Designing a minibinder against ribosomal RNA large subunit methyltransferase H

The target was bacterial ribosomal RNA large subunit methyltransferase H.

Target sequence: MIINIISIGKIKEPYIKDAVLEYKKRLGPYVKIKELELKAESFGADIKEKVKKIEGERLLKSLEKYNKENIFLLDENEKEYSSIGFSRLLESKDELVFVVAGSLGWSDDLRQSSFKKISLSKMTFPHELARLLLFEQIYRGVTIIKGKDYHY

Starting minibinder: GKEVEKKLEKFMVLAIAFGNELLDYKEMDALRETIADEKFQNQARKLIKAGDYKGLVKLLIKYVKKYLKDDSDDLDEYEDDLLKFVKSN

Modelled complex:
């Protein structure tokens, strides 16, 4: 199982960085995690839409090499997946691509795209916490799949 | 404030880390719903401003029970351990 995570910017907070590293360590025996951190733009309030467009173009370009059926945008406006529901998604494909928006959200091009969108939780927090929650859900989903192989 | 928001974020991250060791997937689902709950967050900010981390841990457990629809005392046993974990990090 290969899971690609494409996001805007770096994780800066040490406590979030450490938590993500722990999930990656635990997942290592079961899942190949590939991360791509695209450049975040510096912005002021007056140029937010321009920044979203630049970041959106970078995301779209990075997605060209993947099978569209494997691409999922994380979008808090969609119905939330339970841990069980997400485990079924993980089990359904050999390769998945999860896309995390930058702090300003989706560009119009991505909002209007035909890419599938999912929600793992209400994402009213900074984008770094959203990335941590993605790793937690992946970890939990894998443990559910592993439990099915031995106990269900 | 900025300081309160950073403390709230750190508490949520530590709660997730603590839960990963001890909680099943239904309990983890409830924890994720709790930290996303705007009413929880607003009450948590007030407790952080007051320096009341014991109250903050109690608030978290109350909301997790609410989302589980489970009013049992099973989760209450984690209060002291979670408080120690939060204070040591």
């Amino acid at each position: 199982m290969i899971i690609n995570i494409i996001s805007i910017g770096k994780i800066k907070e040490p406590y979030i960085k450490d938590a993500v590293l722990e999930y990656k360590k635990r997942l290592g025996p079961y899942v190949k995690i590939k991360e791509l951190e695209l450049k975040a733009e510096s912005f002021g309030a007056d140029i937010k839409e321009k920044v979203k467009k630049i970041e959106g173009e970078r995301l779209l370009k990075s997605l060209e090499k993947y099978n569209k059926e494997n691409i999922f945008l994380l979008d808090e406006n969609e119905k939330e997946y339970s841990s069980i529901g997400f485990s079924r998604l993980l089990e359904s494909k050999d390769e998945l691509v999860f896309v995390v928006a930058g702090s300003l959200g989706w560009s119009d091009d991505l909002r209007q795209s035909s890419f599938k969108k999912i929600s793992l939780s209400k994402m009213t927090f900074p984008h770094e916490l959203a990335r941590l929650l993605l790793f937690e859900q992946i970890y939990r989903g894998v443990t559910i799949i592993k439990g099915k192989d031995y106990h269900y | 404030g900025k300081e309160v928001e950073k403390k709230l974020e750190k508490f949520m991250v530590l709660a997730i880390a603590f839960g990963n060791e001890l909680l099943d997937y239904k309990e983890m689902d409830a924890l994720r719903e709790t930290i996303a709950d705007e009413k929880f967050q607003n009450q948590a900010r007030k407790l952080i401003k007051a320096g009341d981390y014991k109250g903050l841990v109690k608030l978290l457990i109350k909301y997790v029970k609410k989302y589980l629809k489970d009013d049992s005392d099973d989760l209450d046993e984690y209060e002291d351990d979670l408080l120690k974990f939060v204070k040591s990090n």

Every structure and binding effect described here was computed, and none was measured.

The first round, K6M with E9A, was disfavored by the calculation. In the binder's first helix, Lys6 had formed a salt bridge with target Glu13, while Glu9 had hydrogen-bonded to target Tyr15. Neither replacement could offer those polar interactions, which may explain why the variant had no reliable placement. The starting design remained the running best.

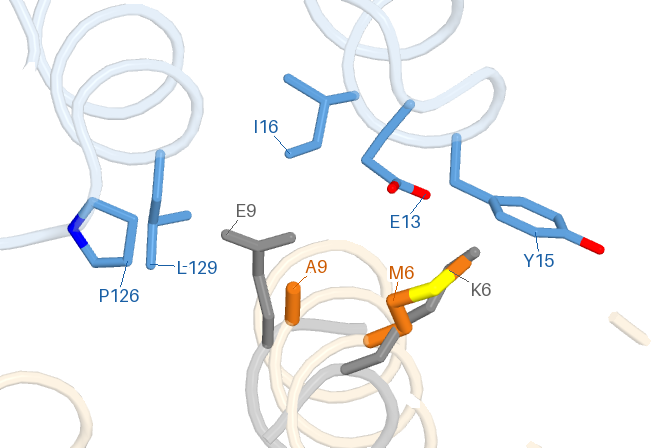
K6M and E9A near target Glu13, Tyr15 and Ile16, with old side chains in gray, new ones in orange and target residues in blue. Here and below, any dashes link polar atoms that lie close in one sampled model; the description keeps to bonds found in a majority of the models.

K10I with N20I made little difference to the calculation and was not kept. Binder Ile10 rested on target Tyr15 as the lysine had. Further along the first helix, Ile20 gave up asparagine's hydrogen bonds to target Tyr23 and Arg140 but packed against Glu22, Tyr23, Arg26 and Tyr139. The wider packing may have offset the lost bonds.

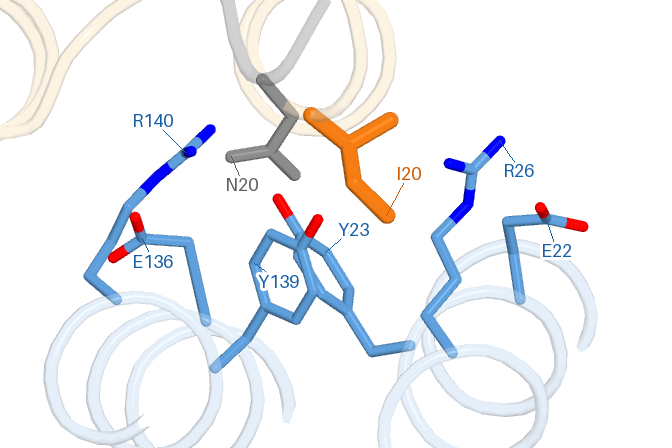
N20I among target Glu22, Tyr23, Arg26, Tyr139 and Arg140.

I16L and E21Q together were neither favored nor disfavored, so the running best stayed. Binder residue 16 traded contact with target Glu136 for Leu133, while Gln21 only grazed target Arg26, formerly the glutamate's salt-bridge partner. Either both changes were minor or their effects canceled.

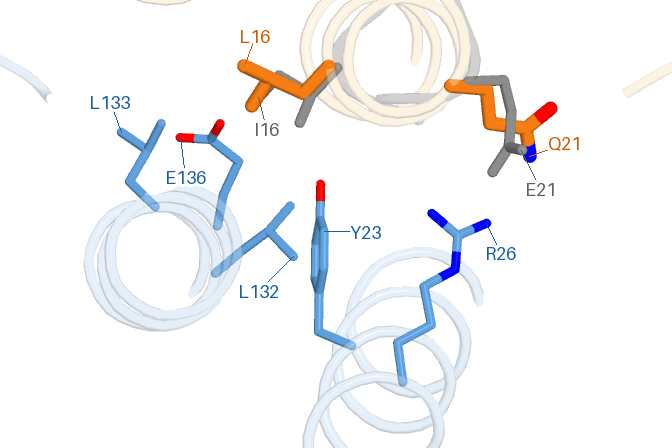
I16L and E21Q with target Arg26, Leu133 and Glu136.

The calculation disfavored the next pair, K10R and R32K. Binder Lys10 had lain against target Tyr15. Arg32, in the second helix, had hydrogen-bonded to target Ser83 and Gln137, packed against Leu133 and formed a salt bridge with Glu136. Both substitutions preserved charge, yet the model could not place the variant with confidence. Lysine's single amino group may have been unable to serve as many partners as arginine's broad guanidinium.

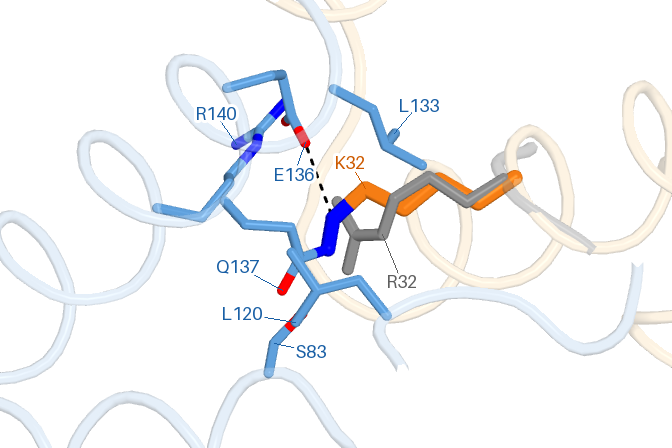
R32K near target Ser83, Leu133, Glu136 and Gln137.

M12Q with A36I was also disfavored, and its position on the target was uncertain. Binder Met12 had only brushed target Leu129, and Ala36 had done the same with Phe125. Such light contacts did not explain the result.

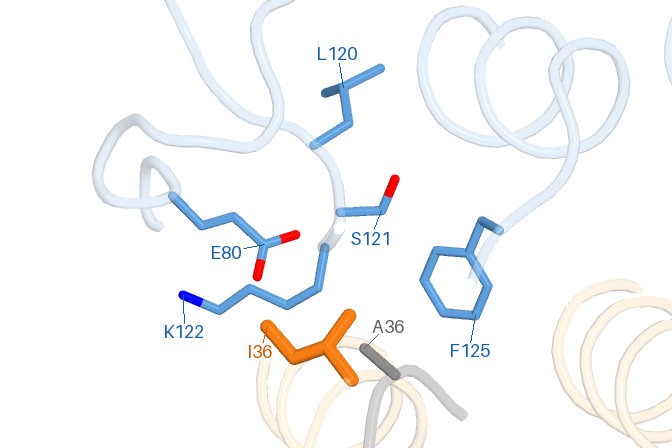
A36I near target Glu80, Lys122 and Phe125.

Combining M12R with M28Y was strongly disfavored by the calculation, again without a dependable binding arrangement. The first substitution put a charge near hydrophobic target Leu129. The second replaced a flexible methionine, which had lain against target Glu136, with a rigid ring. Either could have fitted poorly.

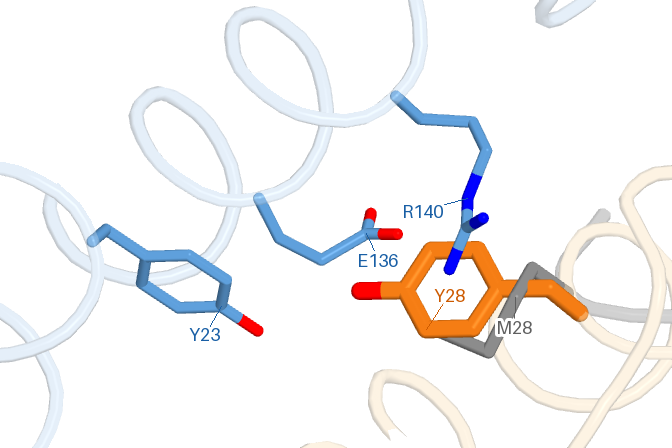
M28Y, overlaid on the earlier design's pose, with target Tyr23, Glu136 and Arg140.

Q41N with K66M was favored by the calculation and became the running best. In the binder's third helix, Gln41 had scarcely reached target Phe125, whereas the shorter Asn41 settled against Met123. Binder Met28 also gained contact with target Arg140. Residue 66, in the fourth helix, had no lasting target contact before or after, although an indirect contribution could not be excluded.

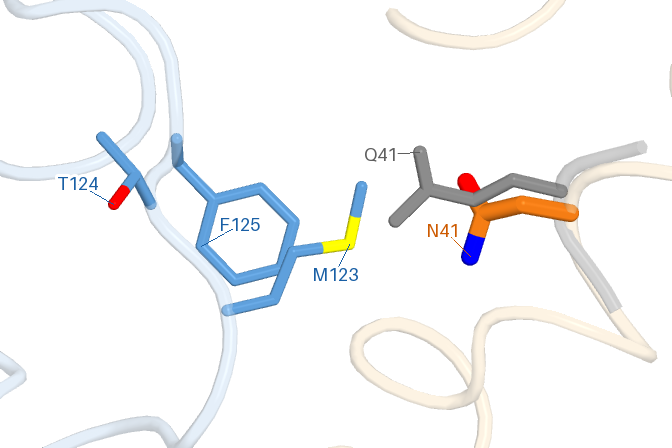
Q41N beside target Met123, Thr124 and Phe125.

The calculation strongly disfavored V13M with I35M and found no convincing placement. Binder Val13 had packed against target Tyr15 and Leu132, and Ile35 against Phe125 and Leu133. Methionine is hydrophobic too, so the loss suggested that at least one site preferred a compact, branched side chain to a long, flexible one.

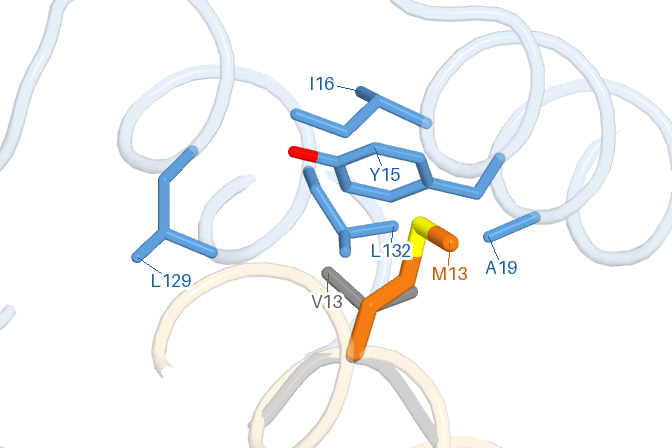
V13M, overlaid on the earlier design's pose, with target Tyr15, Ile16 and Leu132.

E9M and A17M came next, and the calculation favored them. Binder Met9 gave up glutamate's hydrogen bond to target Tyr15 and packed against Ile16, Pro126 and Leu129. Met17 reached target Ala19, Glu22 and Tyr23, where alanine had made no stable contact. The added nonpolar packing plausibly outweighed both that lost bond and the loss of binder Lys6's salt bridge to target Glu13. Both substitutions joined the running best.

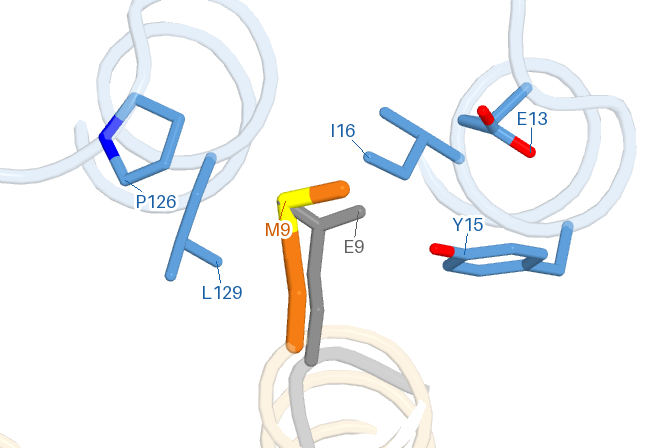
E9M with target Tyr15, Ile16, Pro126 and Leu129.

Y25L with R32Y, both in the second helix, was strongly disfavored. Binder Tyr25 had spanned target Ser83, Ile84, Arg140 and Ile144, but leucine retained only Ile144. Tyr32 hydrogen-bonded to target Glu136, yet lacked arginine's salt bridge and its bonds to Ser83 and Gln137. Binder Asp29 also lost its bond to the backbone of target Ser83. Together, the substitutions appeared to unravel the network around that serine.

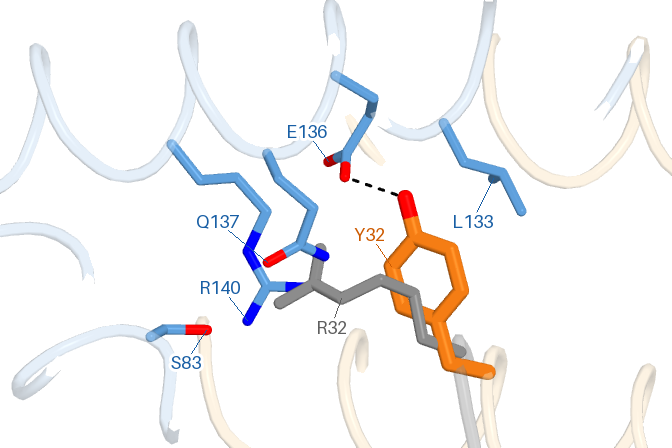
R32Y with target Ser83, Leu133, Glu136, Gln137 and Arg140.

The calculation disfavored N20K with Y25Q. Binder Lys20 gained packing and a backbone hydrogen bond to target Arg140, but lost asparagine's bond to Tyr23 and brought a positive charge close to Arg26. Gln25 kept target Ser83 and Ile144 while losing Ile84 and Arg140, and binder Asp29 again lost its bond to the serine's backbone. Repulsion and reduced coverage were both plausible causes.

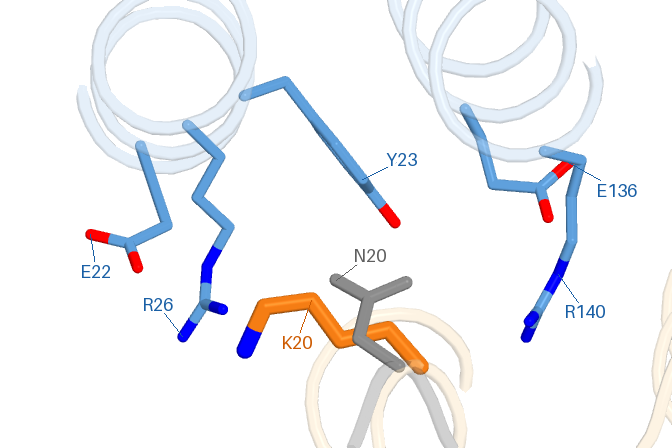
N20K near target Glu22, Tyr23, Arg26 and Arg140.

M9Q paired with N20F was favored by the calculation and carried forward as the running best. Binder Gln9 restored the hydrogen bond to target Tyr15 and kept contact with Leu129, though not Ile16 or Pro126. In place of asparagine's bond to target Tyr23, Phe20 packed against Glu22, Tyr23, Arg26 and Tyr139, and its backbone bonded to Arg140. An uncharged ring seemed well suited to those tyrosines and long side chains, but the gain could have come from either substitution.

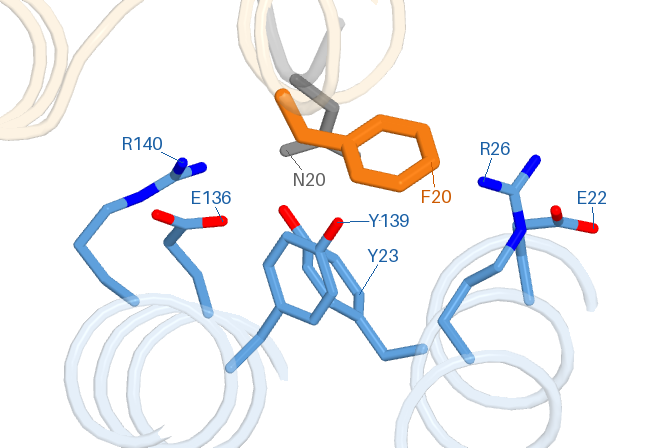
N20F among target Glu22, Tyr23, Arg26, Tyr139 and Arg140.

I16A with Y25R was strongly disfavored and left the binder without a trustworthy placement. Alanine removed most of a side chain that by then rested on target Tyr23. Arginine put a positive charge where the binder's tyrosine had covered target Ile84, Ile144 and the already positive Arg140, probably a poor match.

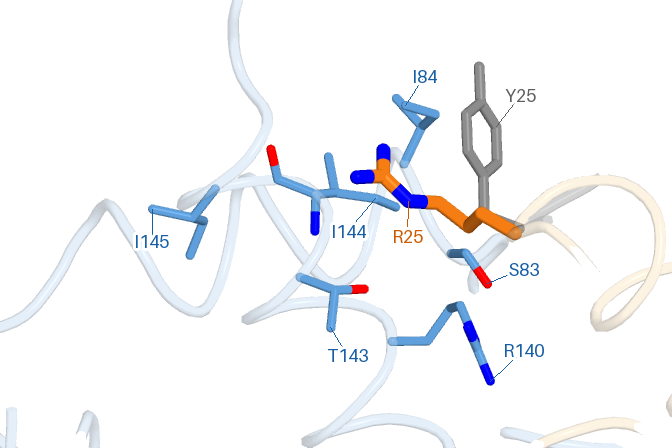
Y25R, overlaid on the earlier design's pose, with target Ser83, Ile84, Arg140 and Ile144.

The calculation also strongly disfavored E21Q with M28T. Binder Gln21 reduced the salt bridge with target Arg26 to a hydrogen bond. Thr28 hydrogen-bonded to target Arg140 but lost methionine's contact with Glu136. Because E21Q had appeared earlier in a neutral pair, suspicion fell on threonine, which is shorter and less suited to helices, although the surrounding design had since changed.

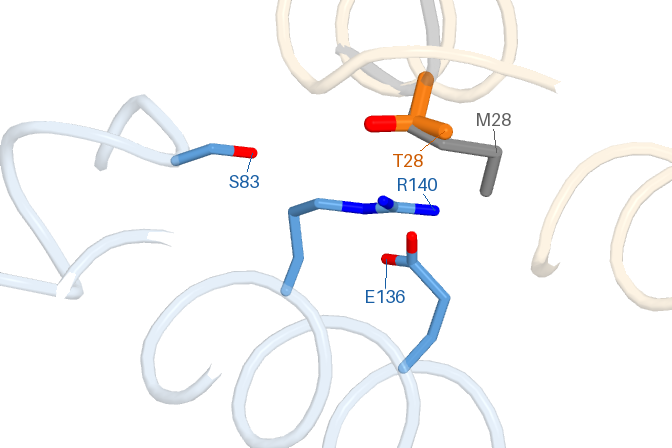
M28T with target Ser83, Glu136 and Arg140.

K10Q with F20L was disfavored, leaving the running best unchanged. Binder Gln10 still lay against target Tyr15. Leu20 kept target Tyr23, Arg26 and Tyr139 but lost Glu22, and backbone bonding to Arg140 shifted to binder Gly19 and Leu23. Binder Tyr25 also lost contact with that arginine. Leucine may have filled the site less well than phenylalanine, though its effect was not isolated.

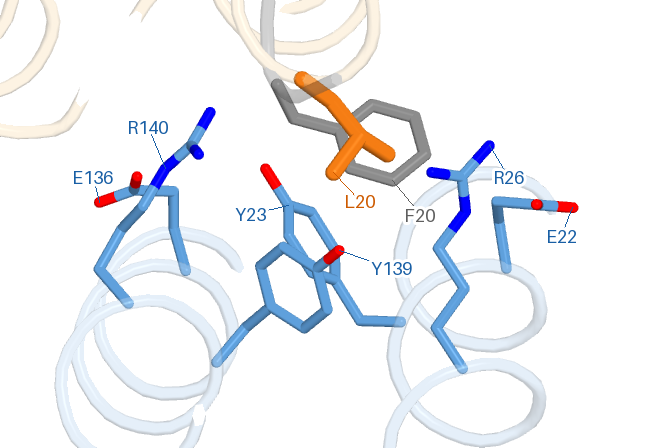
F20L with target Glu22, Tyr23, Arg26, Tyr139 and Arg140.

The best design overall carried E9Q, A17M, N20F, Q41N and K66M. The calculation strongly favored it over the start and predicted its interface with confidence.

Final sequence: GKEVEKKLQKFMVLAIMFGFELLDYKEMDALRETIADEKFNNQARKLIKAGDYKGLVKLLIKYVKMYLKDDSDDLDEYEDDLLKFVKSN

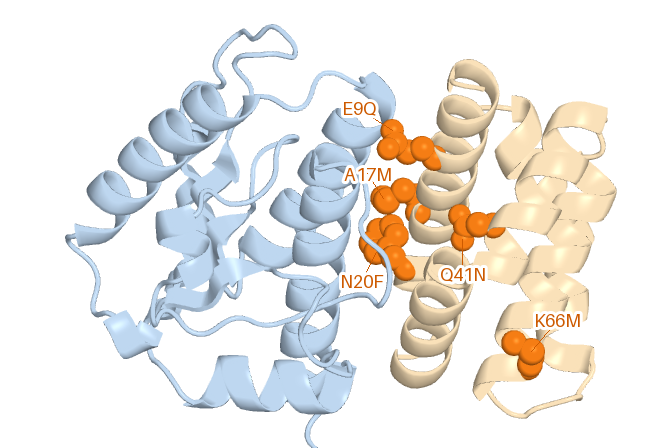
The final complex, with the target in pale blue, the binder in pale orange and side chains that differ from the start as orange spheres.

Since substitutions always came in pairs, the preferences at single positions remained inferences. Along the binder's first helix, the predictions favored compact hydrophobic Val13 against target Tyr15 and Leu132, with Ile16, long Met17 and aromatic Phe20 around target Tyr23. Position 9 could work through either nonpolar packing or a hydrogen bond to target Tyr15, and acidic Glu21 complemented target Arg26.

On the second helix, the predictions favored keeping what was there: aromatic Tyr25 across target Ile84, Arg140 and Ile144, flexible Met28 against Glu136 and Arg140, and branched Ile35 on Phe125 and Leu133. Binder Asp29 and Arg32 supplied the polar network, both bonding to target Ser83 and the arginine also engaging Glu136 and Gln137. From the third helix, short Asn41 added contact with target Met123.

The predictions argued against placing new positive charges at binder positions 20 and 25, near target Arg26 and Arg140, and against replacing Tyr25, Met28 or Arg32, as every pair that did so was disfavored. What they favored was wider packing around target Tyr23 with the network at target Ser83 left intact.